# Nanobody variants against Immunity protein 53

The target was Immunity protein 53 from Dyadobacter: MTLPQTYLQTGWGDSVDDVDMEDVSWAISETIEMDDEHGVFWVGIFVGDFEVTLEAKKDLTVTGIFNEDEDENVEAKFANWIEIEELYKVFLTKDFDQVRATLKAR

The starting nanobody, numbered sequentially along the chain, was: QWQLVESGGGLVQAGGSLRLSCTASGFTIPVYMMGWYRQTAGNEREWVAFIFARNYKNYADSVKGRFTISRDNAKNTVYLQMNSLKPEDTAVYYCATRVTRKENRPRNDYYWGQGTPVTVSS

Predicted structure:
Amino acid sequence: MTLPQTYLQTGWGDSVDDVDMEDVSWAISETIEMDDEHGVFWVGIFVGDFEVTLEAKKDLTVTGIFNEDEDENVEAKFANWIEIEELYKVFLTKDFDQVRATLKAR
Amino acid sequence: QWQLVESGGGLVQAGGSLRLSCTASGFTIPVYMMGWYRQTAGNEREWVAFIFARNYKNYADSVKGRFTISRDNAKNTVYLQMNSLKPEDTAVYYCATRVTRKENRPRNDYYWGQGTPVTVSS
Repeated sequence: MTLPQTYLQTGWGDSVDDVDMEDVSWAISETIEMDDEHGVFWVGIFVGDFEVTLEAKKDLTVTGIFNEDEDENVEAKFANWIEIEELYKVFLTKDFDQVRATLKAR
Repeated sequence: QWQLVESGGGLVQAGGSLRLSCTASGFTIPVYMMGWYRQTAGNEREWVAFIFARNYKNYADSVKGRFTISRDNAKNTVYLQMNSLKPEDTAVYYCATRVTRKENRPRNDYYWGQGTPVTVSS
């Protein structure tokens, strides 16, 4: 009956519930090896009735989606996967203000 | 219990169209990945299309540009619009979801519908 609080989904069809950094590190490793069309993953977190999503593409573009209607998207290009992995650590702590600030500063 | 019920299969001439439906019960589609697979006699099921949260979609190369996956969250239903059908698209089409891998990595728990047969005549 209860929806999972977090999920990770990939452009090649994998899905994981109850996400931790091991799942994110796995998704990064797989994304690096995918072709450009499939090289993407995203993590979603439910906060009450709202959902926040953080998407990362093989070209190092990261997109934050901070509301239900997707009107508040923030996109940034990162220098490397280490920085993206650190952003996901912050995201999983649910510090969405920091995630938004990091994306906007790029 | 979780159930997936497919419908919309049938017989169609090459070049024609069919729309398959998959209605889920016992869970909510927007969170779970939903997909379509197909199987011909004597072969393993092959992936056709997936739809994910936030309407991310992916297609097998053999169907790109001809098939479209979509969903209606209010009806808890996923659709596969199949256009420009070819005889090689003849198969039993299955709706499926993969819901958990974490407890048994790499574990995939698949929930399958019963299948809806599609025959494309030349």

All structures and effects described here were predicted by computation at the binding interface, not measured.

## CDR2 and CDR1

The first variant put alanine in place of the binder's Phe52, in CDR2, whose contacts were unknown because the starting nanobody could not be placed reliably on the target. It ranked far better and became the running best. Ala52 rested against target Trp42, suggesting that a small side chain leaves room for that bulky ring.

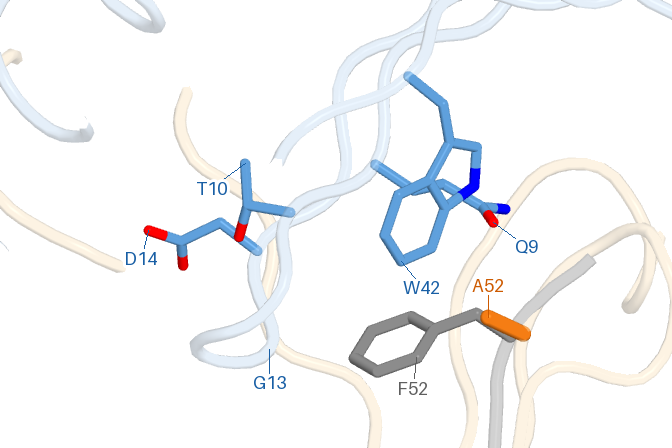
Alanine (orange) in place of Phe52 (gray), with target Gln9, Gly13 and Trp42 (blue). Dashes in these pictures mark polar contacts in a single prediction; the description keeps to bonds found in a majority of the models.

Isoleucine was tried in place of CDR1's Val31, which touched target Pro4 and hydrogen-bonded through its backbone to target Gln9. Predicted affinity was essentially unchanged, and valine stayed. Ile31 kept both contacts and reached target Phe46, to no evident benefit.

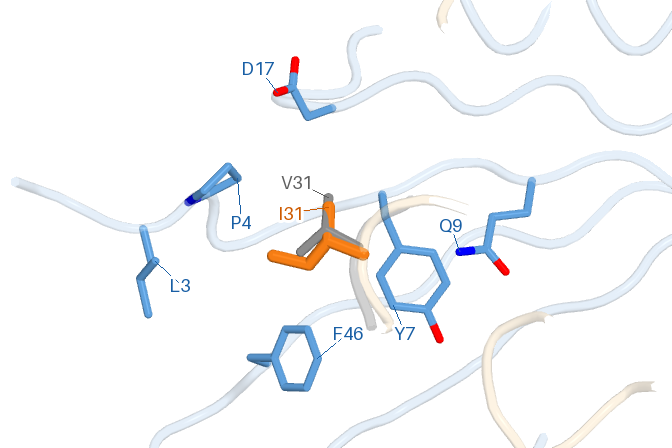
Isoleucine in place of Val31, with target Pro4, Gln9 and Phe46.

Next came arginine in place of Pro30, whose backbone also bonded to target Gln9. The calculation strongly favored this mutation, and it was carried forward. Arg30 lacked that bond but lay against target Phe46, while binder Val31 gained target Tyr7 and binder Asn108 bonded to target Asp14. A longer, less constrained residue may have seated CDR1 better on the aromatic patch.

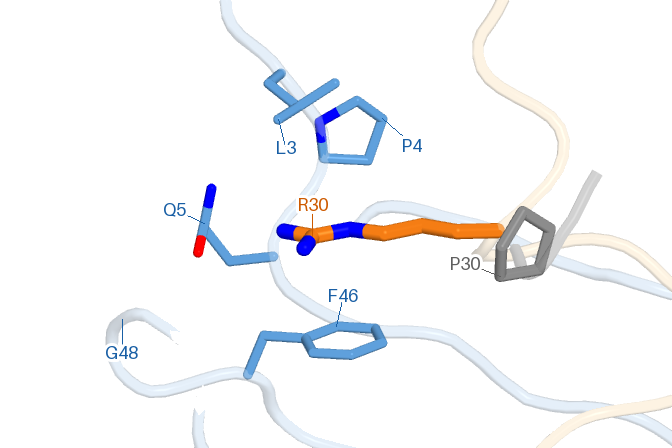
Arginine in place of Pro30, with target Leu3, Pro4 and Phe46.

Alanine in place of Met33 was combined with arginine in place of CDR3's Pro106. Met33 touched target Gln9 and Gly13 and bonded through its backbone to target Ser15; Pro106 had no lasting contact. The predicted effect was positive, and both mutations joined the running best. Ala33 gave up only Gln9, and Arg106 found no stable partner. Binder Arg30 gained a backbone bond to target Gln9 and a salt bridge to target Glu51. Less crowding near Gln9 is a plausible reason, although neither mutation was tested alone.

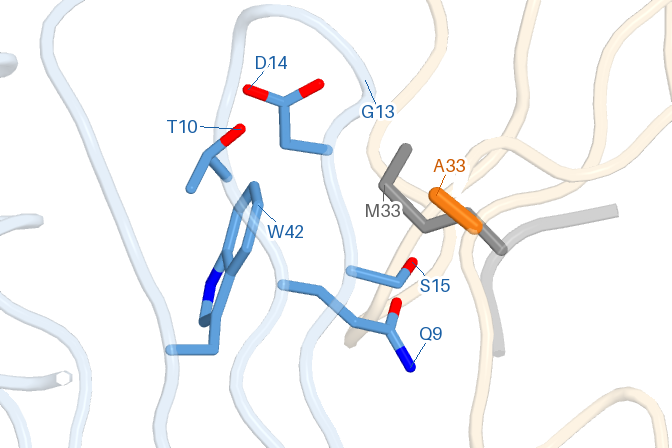
Alanine in place of Met33, with target Gln9, Gly13 and Ser15.

## Around target Ser15 and Trp42

Glutamate was placed in CDR3 in place of Thr97, which only grazed target Ser15. Predicted affinity was far lower. Glu97 made no lasting contact, and three binder CDR1 residues lost contacts with target Gln9, Gly13 and Ser15. A larger, negatively charged side chain probably fitted poorly beside this acidic strand.

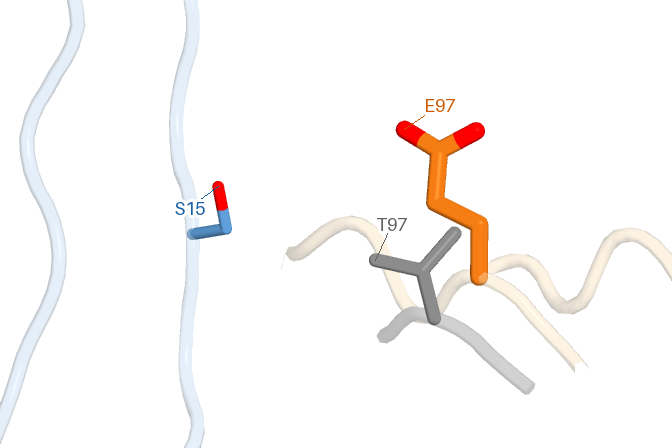
Glutamate in place of Thr97, with target Ser15.

Another variant carried arginine in place of Tyr56 and histidine in place of Thr100. Tyr56 covered target Gly11, Val40 and Trp42 and bonded to the backbone of target Glu37; Thr100 paired backbones with target Ser15 and touched target Trp26. The variant ranked worse. Arg56 kept only Trp42 and added a salt bridge to target Glu55, whereas His100 kept its contacts and added target Val16. The lost tyrosine packing seems the likelier cause, though the effects were not separated.

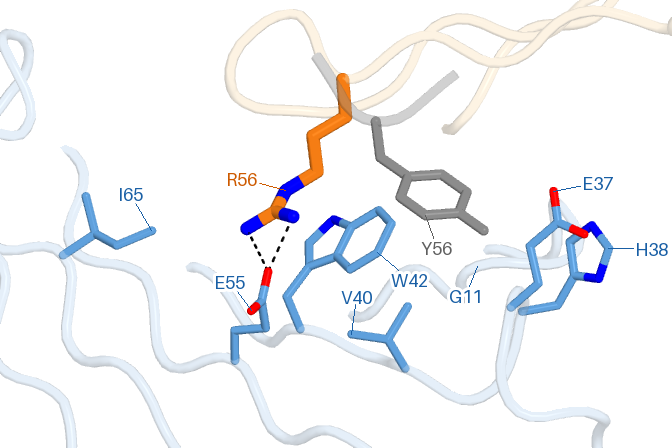
Arginine in place of Tyr56, with target Val40, Trp42 and Glu55.

Prolines were introduced in place of Ala33, which met target Gly13 and bonded to target Ser15, and Asn108, which now just brushed target Asp14. The pair was strongly disfavored by the calculation. Pro108 had no persistent contact, and Pro33 pressed on target Gln9, Gly13 and Ser15 without the backbone bond. Proline has no amide hydrogen to donate, which could explain that loss.

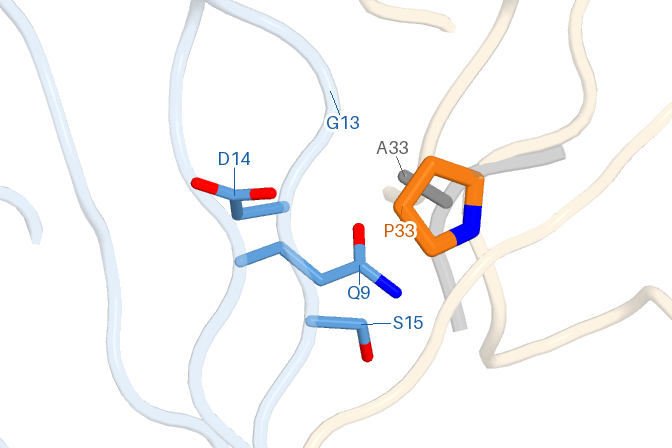
Proline in place of Ala33, with target Gln9, Gly13 and Ser15.

Tryptophan in place of Ala52, beside target Trp42, came with tyrosine in place of Thr100, beside target Ser15 and Trp26. The predicted effect was strongly negative. Both residues kept those contacts, with Trp52 adding a bond to the backbone of target Thr10 and Tyr100 reaching target Val16. However, binder Arg30 lost target Gln9 and Glu51, and binder Ala33 lost target Gly13. Bulk at either position may have displaced CDR1; at 52, that would fit the earlier gain from removing phenylalanine.

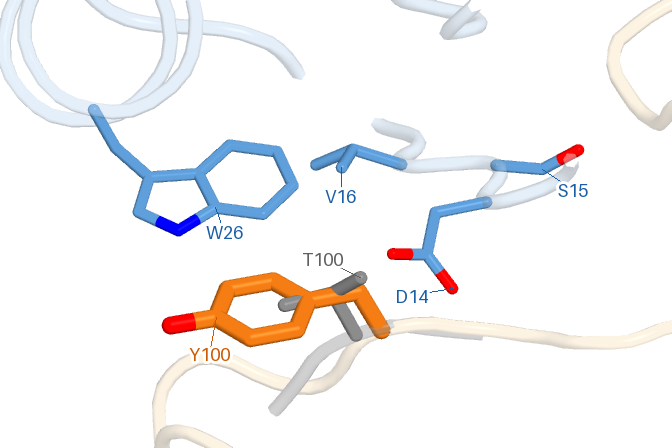
Tyrosine in place of Thr100, with target Ser15, Val16 and Trp26.

Isoleucine was tested alone in place of Ala33, the partner of target Gly13 and Ser15. Predicted affinity was lower. Ile33 retained both and, like methionine and proline, also touched target Gln9, while binder Arg30 lost its links to target Gln9 and Glu51. Side chains larger than alanine appeared to crowd this spot.

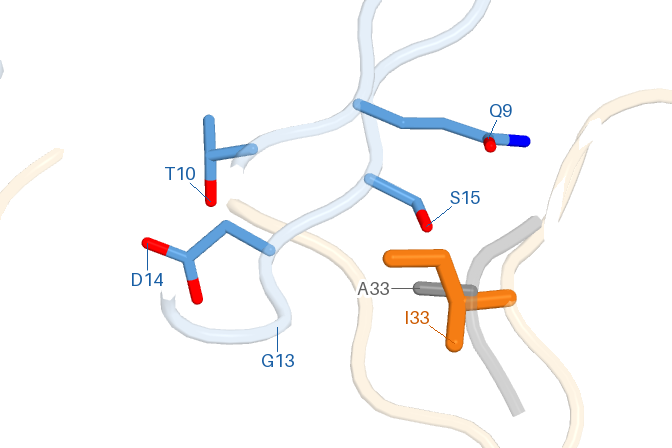
Isoleucine in place of Ala33, with target Gln9, Gly13 and Ser15.

## The tyrosines of CDR1 and CDR2

Tryptophan in place of Tyr32 was paired with proline in place of Tyr56. Tyr32 lay on target Ser15 and Asp17, hydrogen-bonding to the latter, and Tyr56 spanned target Gly11, Glu37, Val40 and Trp42. This variant ranked far worse. Trp32 added target Val16 but lost the hydrogen bond, and Pro56 scarcely reached Glu37. Either loss could have contributed.

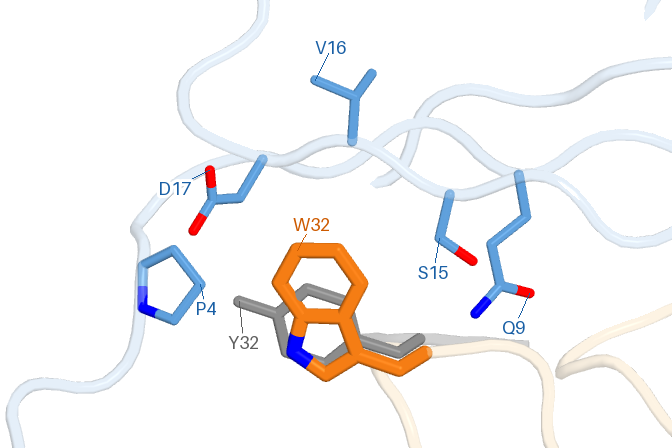
Tryptophan in place of Tyr32, with target Ser15, Val16 and Asp17.

A single mutation then put leucine in place of Tyr56, on the same patch around target Val40 and Trp42. The calculation disfavored it by a wide margin. Leu56 touched only Trp42, and binder Asn58 lost its bond to target Glu37. Hydrophobicity alone was apparently no substitute for tyrosine's broad ring and hydroxyl.

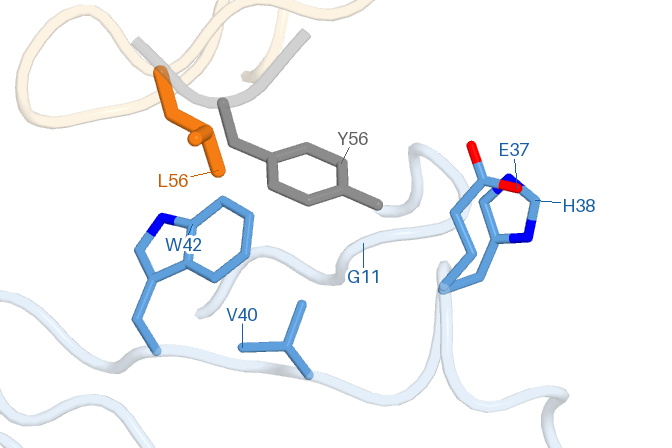
Leucine in place of Tyr56, with target Gly11, Glu37, Val40 and Trp42.

## The target's acidic residues and their neighbors

Proline in place of Asn108, which lightly touched target Asp14, was next tested by itself. The predicted effect was neutral, and the running best stood. Pro108 held no steady contact; binder Lys102 lost several, while binder Arg101 gained a salt bridge to target Asp17. This pointed to Pro33 as the main liability in the double-proline variant.

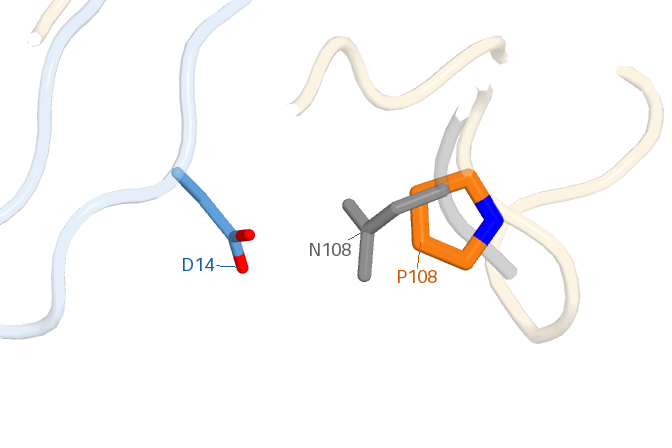
Proline in place of Asn108, with target Asp14.

Leucine went in place of CDR2's Arg54, which lay along target Trp42 and Ile65 and formed salt bridges with target Glu55 and Glu70. The variant ranked worse. Leu54 kept the two hydrophobic contacts and added target Thr53, but could not pair with the glutamates. The positive charge therefore probably mattered.

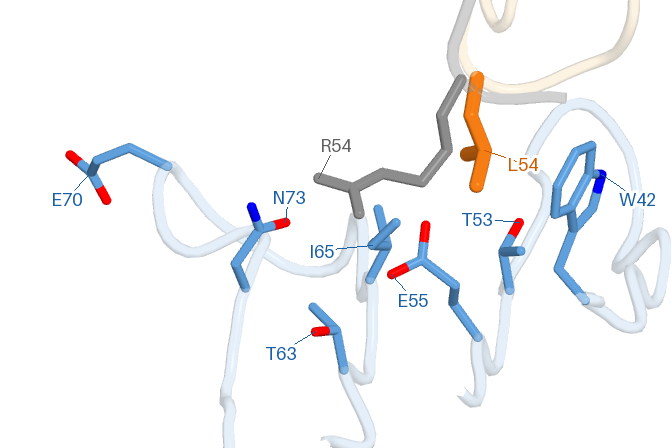
Leucine in place of Arg54, with target Trp42, Glu55, Ile65 and Glu70.

Asparagine was tried in place of Tyr32, whose partners were target Ser15 and Asp17. The predicted effect was negative. Asn32 touched only Ser15, so although polar, it was presumably too short to pack against or bond to Asp17.

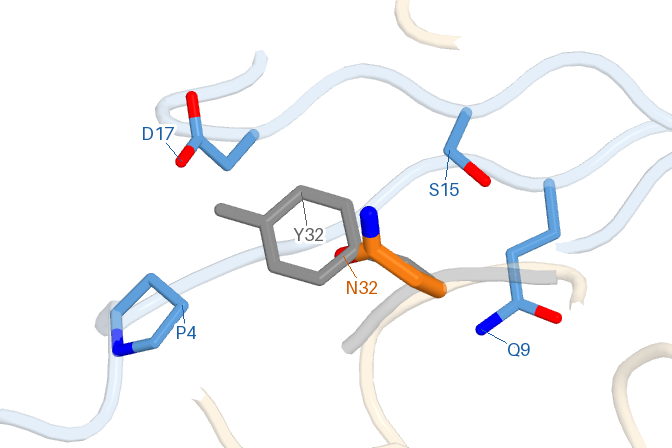
Asparagine in place of Tyr32, with target Ser15 and Asp17.

Lysine was put in place of CDR3's Arg98, which formed a salt bridge with target Asp14 and bonded to the backbones of target Trp12 and Ser15. It ranked about level, and arginine was retained. Lys98 lost the Trp12 bond but preserved the other two interactions, suggesting that either long, positive side chain can serve here.

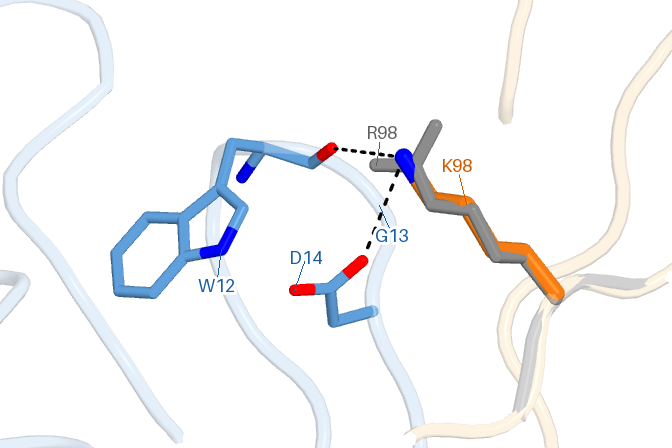
Lysine in place of Arg98, with target Trp12, Gly13 and Asp14.

Arginine in place of Phe50, which covered target Gly11, Trp12 and Gly13, accompanied histidine in place of Arg98, the partner of target Asp14. Predicted affinity was much lower. Arg50 bonded to the Trp12 backbone but left Gly11, and His98 made a hydrogen bond to Asp14 instead of a salt bridge. Losing the flat ring over the glycines, the charge pair, or both may have been responsible.

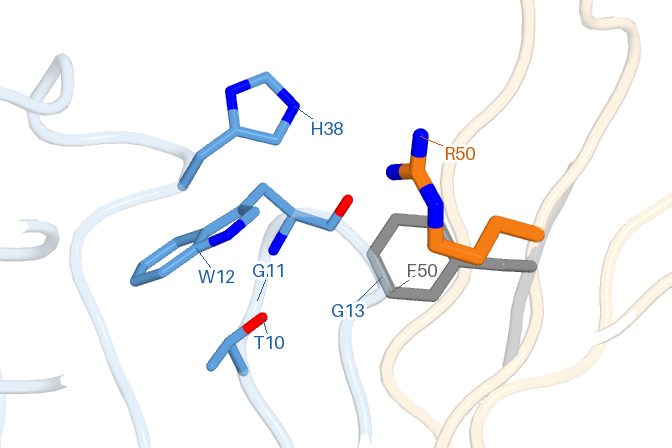
Arginine in place of Phe50, with target Gly11, Trp12 and Gly13.

Isoleucines were introduced in place of Val31, now touching target Pro4 and Phe46, and Asn58, which hydrogen-bonded to target Glu37 and His38. The calculation showed no clear preference, so neither was kept. Ile31 added target Tyr7, and Ile58 packed against the same two partners without bonding. Packing may have made up for the lost hydrogen bonds.

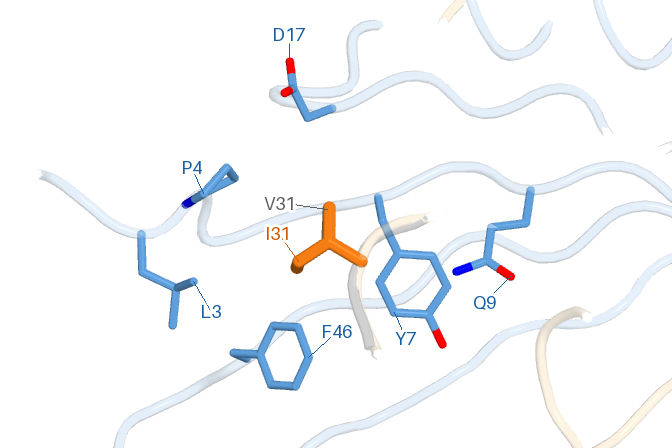
Isoleucine in place of Val31, with target Pro4, Tyr7 and Phe46.

## The interface as a whole

The best design overall ranked far better than the start and carried arginines in place of Pro30 and Pro106 and alanines in place of Met33 and Phe52: QWQLVESGGGLVQAGGSLRLSCTASGFTIRVYAMGWYRQTAGNEREWVAFIAARNYKNYADSVKGRFTISRDNAKNTVYLQMNSLKPEDTAVYYCATRVTRKENRRRNDYYWGQGTPVTVSS

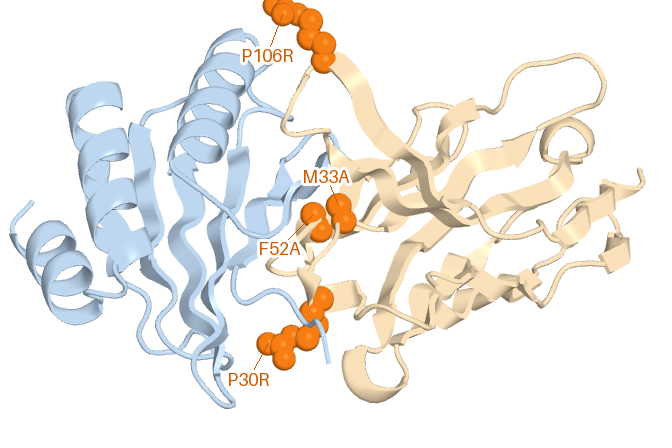
The final complex, with the target pale blue, the binder pale orange and the side chains that differ from the start as orange spheres.

The predictions favored a binder with alanine at position 52, against target Trp42, and at 33, where the backbone bonded to target Ser15. They preferred tyrosine at 56, across target Gly11, Val40 and Trp42, and at 32, reaching target Asp17. Long, positive side chains suited this acidic surface: binder Arg30 by target Phe46 and Glu51, binder Arg54 by target Glu55 and Glu70, and arginine or lysine at 98 by target Asp14. Binder Phe50 and Thr100 were changed only in disfavored pairs, so keeping them is the cautious choice, while positions 31, 58 and 108 tolerated the mutations tried.

The calculations argued against bulk at binder positions 33 and 52, proline at 33, glutamate at 97, an uncharged residue at 54 and the loss of either interface tyrosine's ring.